Nanobody mutations at the interface with a Micromonosporaceae toxin-antitoxin protein

A phenylalanine on one of the target's helices lies at the heart of the binding site, where hydrophobic side chains from helices and strands meet. The target is a component of a toxin-antitoxin plasmid stabilization module from Micromonosporaceae.

Target sequence: MGKRVARDEFLSLPEAGQAALHDLFTRYENGRERAGEVEPVKDTDLWEFRVQVGTNPFRAYFFKDGPKYVIVVVCTYKNQRKMSKTDKSTARRRMASWRAQGVD

Starting nanobody: QVQLVESGGGMVQPGGSLRLSCAASGFIFNFRDESWVRRAPGKGPEWVSTIEFDGSEKSYADSVKGRFTISRDNAKNTLYLQMNSLKPEDTALYYCARGYLFGGSYFDSHWGQGTQVTVSS

Predicted structure:
Amino acid sequence: MGKRVARDEFLSLPEAGQAALHDLFTRYENGRERAGEVEPVKDTDLWEFRVQVGTNPFRAYFFKDGPKYVIVVVCTYKNQRKMSKTDKSTARRRMASWRAQGVD
Amino acid sequence: QVQLVESGGGMVQPGGSLRLSCAASGFIFNFRDESWVRRAPGKGPEWVSTIEFDGSEKSYADSVKGRFTISRDNAKNTLYLQMNSLKPEDTALYYCARGYLFGGSYFDSHWGQGTQVTVSS
């Protein structure tokens, strides 16, 4: 059930956005994320990876599943200050689907 | 900090079997594909096998299809390569890697130090 949807979204981003998010994922894995790059999404269990290439903002929304797993549920290329209602609803739905299926 | 540590290499005779392990520390992203790559003496790196995070897609180099099986244990954060029917040409230093595939290119984020596999009569 849609386990690869966020991956497909990531791979559809411009290459510069893919590279920037990949670098941020690596910085996060190593505890080296910069100020403003990883932010909680208010009133949710979600977090947001935030990068910008020139004027182009890229976002990846994730949650932590236990102490080991970082589960990215939405990747988007939008020039918006806030997570859209649609993206928020999609991210929550995918998070629920992930939690119901577990890791296999 | 993410660290990858390979083990399970050794010497075997042709036709033998080995199972390689790659123990990983740190976070597991649902985007990270995991791969085995090998480097024979005097040669450049050669892709062996890749598994997607959820285990849904596995791929193999033609030279190892039917003989090698990639797998992972997410609870242990460990990647495996079961190598059967080993041949002298499988002799190499075997590395595990994390990254993702795009457009036929592998964009790695982390590499291990490797484990030596030697197949000789």

All structures and binding effects described here are computed, and confirming them would take experiments. Residues are numbered sequentially along each chain, without an antibody numbering scheme.

That phenylalanine, target Phe25, meets the binder's CDR1 loop, whose backbone also pairs with the target strand around Val70. CDR2 reaches target Arg4, Tyr69 and Trp98, while CDR3 lies against the helical surface from Phe10 to His22. Each trial mutates the best design so far, called the reference, and is compared with it. The starting nanobody is the first reference.

1. Arg32Ser with Tyr100Asn is predicted to impair binding severely. In the reference, binder Arg32 hydrogen-bonds to target His22 and Thr26 and forms a salt bridge with Glu29, while binder Tyr100 rests against target Phe10, Leu11 and His22. The variant cannot be placed reliably on the target. The shorter side chains probably give up both charge pairing and aromatic packing, though their effects cannot be separated.

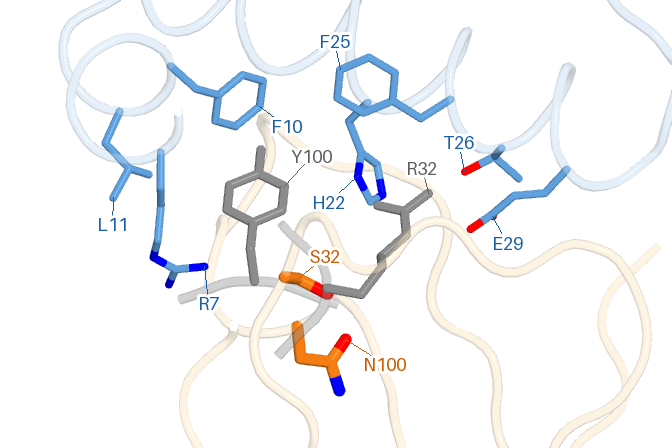
Arg32Ser and Tyr100Asn are overlaid on the reference pose near target Phe10, His22, Thr26 and Glu29, with old side chains gray, new ones orange and target residues blue. Dashes in these pictures mark polar contacts in a single prediction; the text follows the consensus of the predictions, so the two can differ.

2. Phe53Val leaves predicted affinity about the same, and the reference is kept. The binder's CDR2 phenylalanine touches target Tyr69, Trp98 and Val103, whereas valine makes no persistent contact. This aromatic packing therefore seems to contribute little.

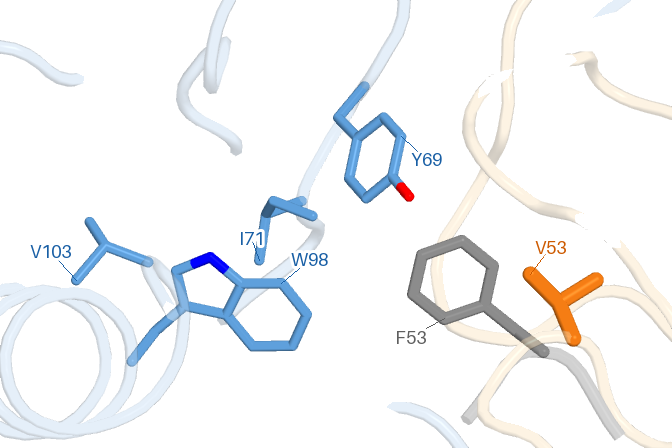
Phe53Val is shown with target Tyr69, Ile71, Trp98 and Val103.

3. The CDR3 mutations Tyr100Asp and Asp108Thr are expected to hurt greatly. Binder Tyr100 covers target Phe10, Leu11 and His22, while binder Asp108 only grazes His22. No dependable pose emerges for the variant. A carboxylate facing a largely nonpolar patch is a plausible cause, but the threonine may also contribute.

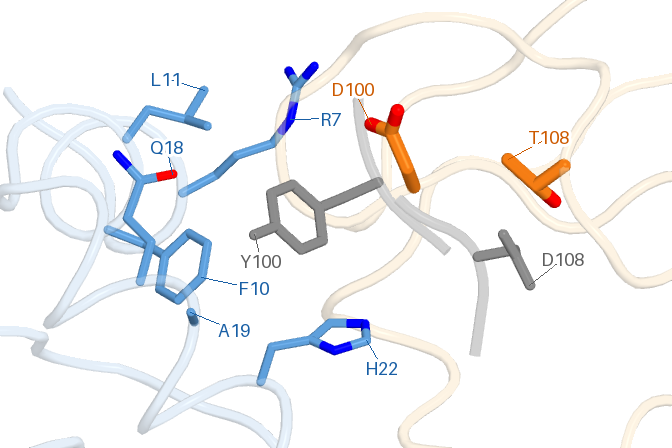
Tyr100Asp and Asp108Thr are shown with target Phe10, Leu11, Gln18 and His22.

4. With Arg32Lys alone, predicted affinity is lower. The positive charge that pairs with target Glu29 is retained, yet the binding geometry becomes uncertain. Charge alone appears insufficient: arginine's longer side chain and broad guanidinium group can probably span target His22, Thr26 and Glu29 in a way that lysine's amine cannot.

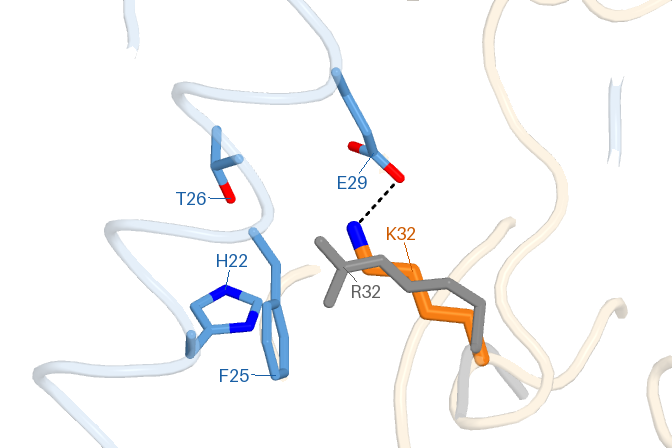
Arg32Lys is shown beside target His22, Phe25, Thr26 and Glu29.

5. Combining Arg32Tyr and Phe53Tyr lowers predicted affinity sharply. The new contacts cannot be assigned with confidence, but tyrosine cannot replace the salt bridge from binder Arg32 to target Glu29. That loss is the likelier cause, since binder position 53 tolerates valine, although the added hydroxyl there is not tested alone.

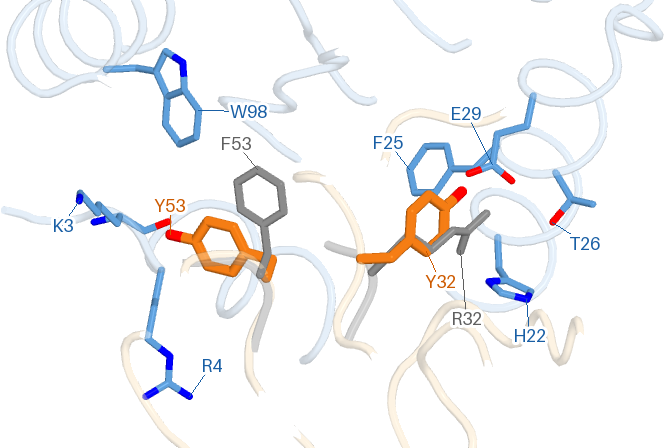
Arg32Tyr and Phe53Tyr are overlaid on the reference pose near target Arg4, His22, Glu29 and Trp98.

6. Ile28Thr and Phe31Leu, both in CDR1, are together predicted to impair binding. Binder Ile28 lies against target Tyr69 and makes backbone hydrogen bonds with Lys68 and Val70. Binder Phe31 sits among target Ala6, Arg7, Phe10, Phe25, Val72 and Cys75. Both replacements are smaller, but the variant has no reliable pose, and the contacts do not establish why it fares worse.

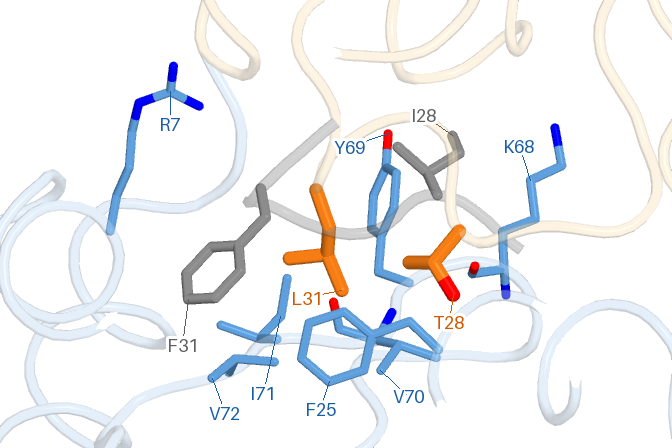
Ile28Thr and Phe31Leu are overlaid on the reference pose near target Arg7, Phe25, Tyr69 and Val72.

7. Phe29Leu is predicted to improve binding greatly, and the variant becomes the reference. The binder's phenylalanine contacts target Phe25, Tyr28, Glu29, Phe49 and Val70; leucine keeps the hydrophobic partners Phe25, Phe49 and Val70. Binder Val2 gains a backbone hydrogen bond with target Glu29, while binder Tyr100 loses touch with target Phe10. The smaller side chain may fit this pocket more comfortably and let the binder's N-terminus settle against the helix.

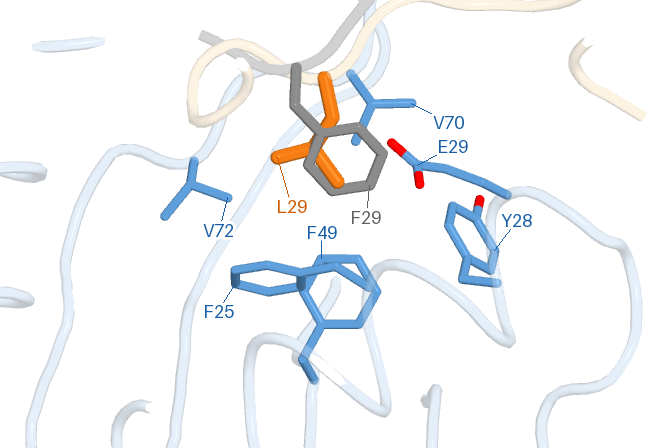
Phe29Leu is shown among target Phe25, Tyr28, Glu29, Phe49 and Val70.

8. The reversion Leu29Phe, paired with Phe53Glu, is expected to hurt. The restored ring meets the same target residues as leucine, but hydrogen bonds from binder Val2 to target Glu29 and from binder Arg32 to target Thr26 disappear. Glutamate gives up the packing of binder Phe53 against target Tyr69, Ile71 and Trp98. The result agrees with a preference for leucine at binder position 29, without isolating the glutamate's effect.

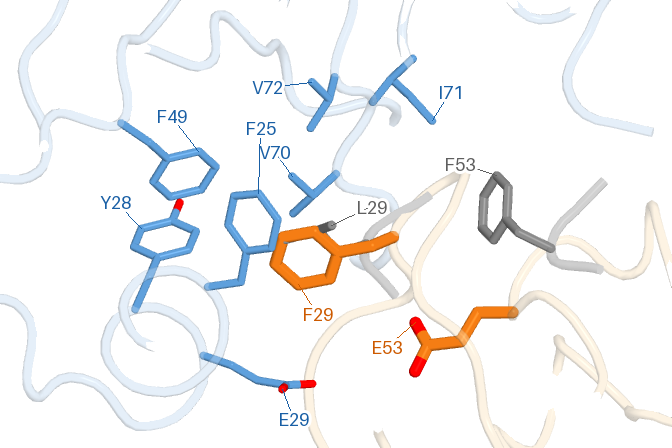
Leu29Phe and Phe53Glu are shown with target Phe25, Phe49, Val70 and Ile71.

9. With Phe27Glu and Phe31Trp, predicted affinity is much lower. Binder Glu27 forms a salt bridge with target Lys64 but loses the old ring's contacts with Glu29, Lys68 and Val70. Binder Trp31 meets target Ile71 and Val74 in place of Val72 and Cys75. The pose shifts, and the backbone of binder Ile28 pairs with target Pro67 and Tyr69 instead of Lys68 and Val70. The bulky indole, the new charge or both may push CDR1 out of register.

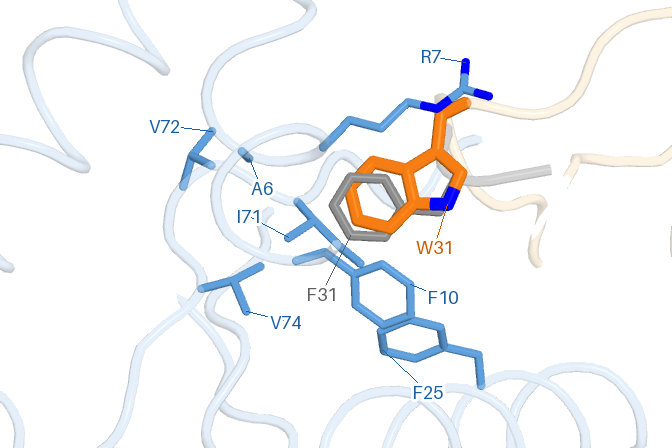
Phe31Trp is shown among target Arg7, Phe10, Phe25, Ile71 and Val74.

10. Ile28Thr and Phe31Leu, now combined with binder Leu29, are expected to help, and both enter the reference. Threonine, beta-branched like isoleucine, preserves the backbone pairing and the contact with target Tyr69. Binder Leu31 keeps target Arg7, Phe10, Phe25 and Val72 but no longer reaches Ala6 or Cys75. Binder Glu52 gains a salt bridge with target Arg7, and binder Tyr100 regains target Phe10. Only Phe29Leu distinguishes this variant from that of trial 6, suggesting that binder positions 29 and 31, which both touch target Phe25, depend on each other.

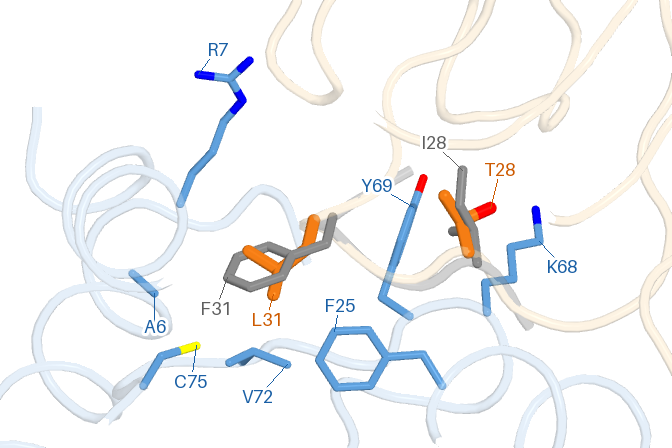
Ile28Thr and Phe31Leu are shown with target Arg7, Phe25, Lys68, Tyr69 and Val72.

11. Leu31Tyr with Gly99Arg is predicted to impair binding strongly. Binder Leu31 occupies the pocket by target Phe10 and Phe25, and binder Gly99 in CDR3 only brushes target His22. The variant's placement is uncertain. A larger ring with a hydroxyl may suit the pocket poorly, and arginine may crowd a position that had no side chain.

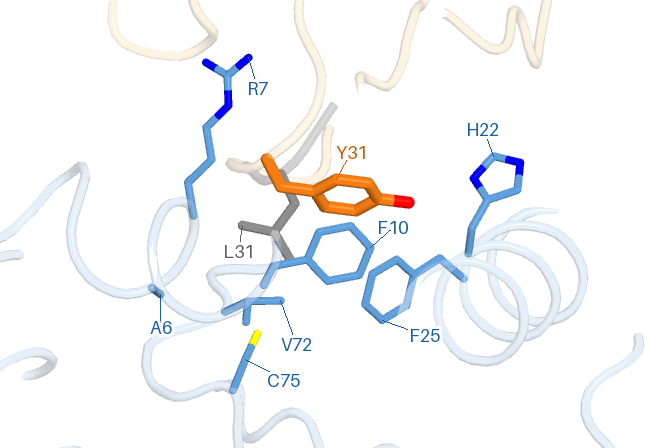
Leu31Tyr is shown among target Arg7, Phe10, Phe25, Val72 and Cys75.

12. Asn30Phe on its own is expected to hurt greatly. Binder Asn30 pairs its backbone with target Val70, lies against Ile71 and Val72, and hydrogen-bonds through its side chain to the Val72 backbone. Phenylalanine cannot make that last bond, and no trustworthy pose results. The small amide probably helps fasten CDR1 to the strand edge.

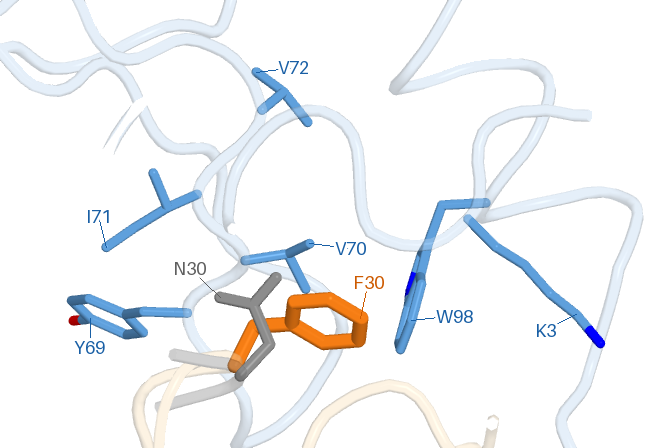
Asn30Phe is shown beside target Val70, Ile71, Val72 and Trp98.

13. Phe27Tyr and Phe107Leu together give lower predicted affinity. Binder Tyr27 keeps target Tyr28, Lys68 and Val70 but trades Glu29 for Pro67, and binder Val2 loses its backbone bond to target Glu29. Binder position 107 makes only marginal contact with target His22 in either form. The hydroxyl may disturb the seating of the N-terminus, though an effect on CDR3 shape is also possible.

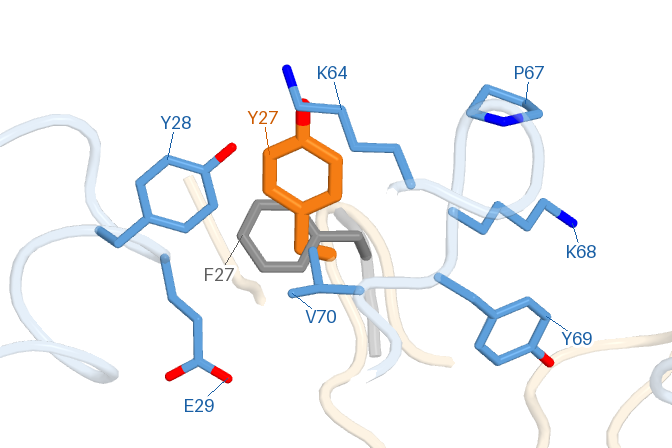
Phe27Tyr is shown with target Tyr28, Glu29, Pro67, Lys68 and Val70.

14. With Asp54Ser and Asp108Tyr, predicted affinity is higher, and both are carried into the reference. Binder Asp54 skims target Lys3 and Arg4, and serine skims only Arg4. Binder Asp108 has a backbone hydrogen bond to target His22, whereas tyrosine has no lasting contact. Elsewhere, binder Glu57 forms a salt bridge with target Arg4 as binder Glu52 loses its bridges to Arg4 and Arg7. Binder Arg32 gains a bond to the target His22 backbone, and binder Phe102 reaches target Ala19, while binder Tyr100 leaves target Phe10. The benefit seems indirect and cannot be assigned to either mutation.

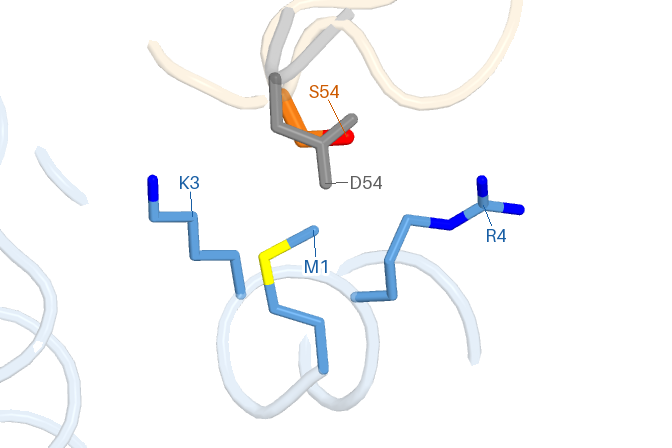
Asp54Ser is shown near target Met1, Lys3 and Arg4.

15. Leu31Asp with Phe53Tyr causes a large drop in predicted affinity. In the reference, binder Leu31 contacts target Arg7, Phe10, Phe25 and Val72, and binder Phe53 contacts target Tyr69, Ile71 and Trp98. The variant cannot be positioned confidently. Burying a carboxylate in the mostly hydrophobic pocket is probably costly despite the nearby arginine, but a contribution from the tyrosine cannot be excluded.

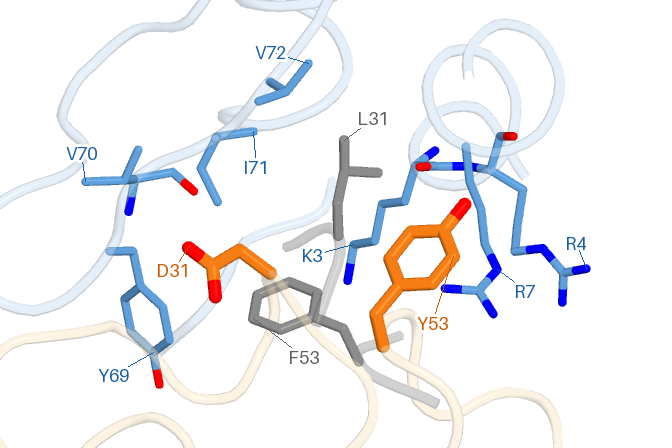
Leu31Asp and Phe53Tyr are overlaid on the reference pose near target Arg7, Tyr69, Ile71 and Val72.

16. Leu29Tyr is predicted to impair binding severely. Tyrosine retains leucine's contacts with target Phe25, Phe49 and Val70, touches Glu29 and adds a hydrogen bond to the Phe25 backbone. However, the backbone bonds from binder Val2 to target Glu29 and from binder Ala75 to target Lys68 are lost. As with phenylalanine, an aromatic ring here seems to unsettle the surrounding interface, outweighing its local gains.

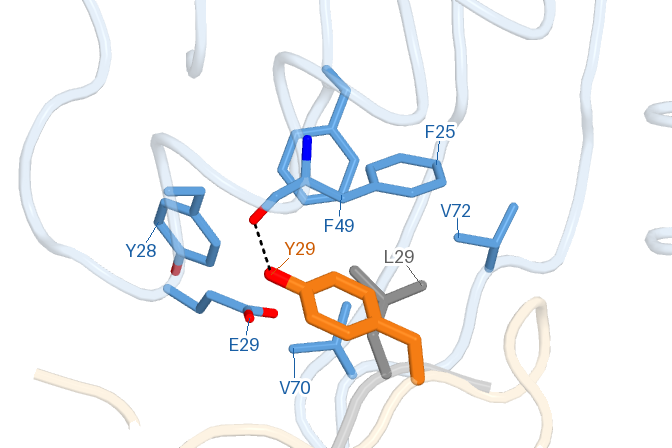
Leu29Tyr is shown among target Phe25, Tyr28, Glu29, Phe49 and Val70.

The best design overall is the variant from trial 14. It carries Ile28Thr, Phe29Leu, Phe31Leu, Asp54Ser and Asp108Tyr, has a confidently modelled interface, and is predicted to bind far better than the starting nanobody.

Final sequence: QVQLVESGGGMVQPGGSLRLSCAASGFTLNLRDESWVRRAPGKGPEWVSTIEFSGSEKSYADSVKGRFTISRDNAKNTLYLQMNSLKPEDTALYYCARGYLFGGSYFYSHWGQGTQVTVSS

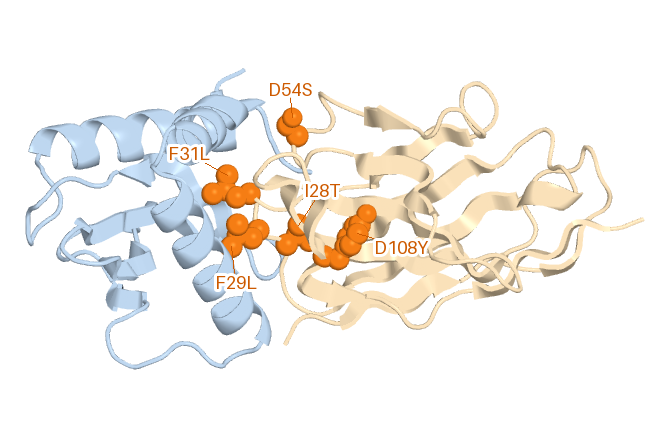
The whole final complex is shown with the target pale blue, the binder pale orange and side chains that differ from the start as orange spheres.

The predictions favor a binder whose CDR1 pairs with the target strand and fits the hydrophobic surface around target Phe25 without crowding it. The backbones of binder residues 28 and 30 provide the pairing, and the amide of binder Asn30 extends it to target Val72. Leucine is preferred to phenylalanine or tyrosine at binder position 29, and with it in place, Thr28 and Leu31 are favored as a pair. Binder position 32 calls for arginine to engage target His22, Thr26 and Glu29; even lysine falls short.

Around this core, the favored designs keep binder Phe27 against target Tyr28 and Val70, and binder Tyr100 against target His22, although neither is mutated alone. Acidic binder residues, Asp33 and Glu57 in the final design, complement target Arg7 and Arg4, respectively. Binder position 53 tolerates valine, and Ser54 with Tyr108 is expected to help despite little direct contact. The predictions argue against aromatic rings at binder positions 29 and 30 and against replacing Arg32. On the weaker evidence of paired mutations, they also disfavor tryptophan, tyrosine or aspartate at binder position 31, glutamate or tyrosine at 27, and small polar residues at 100.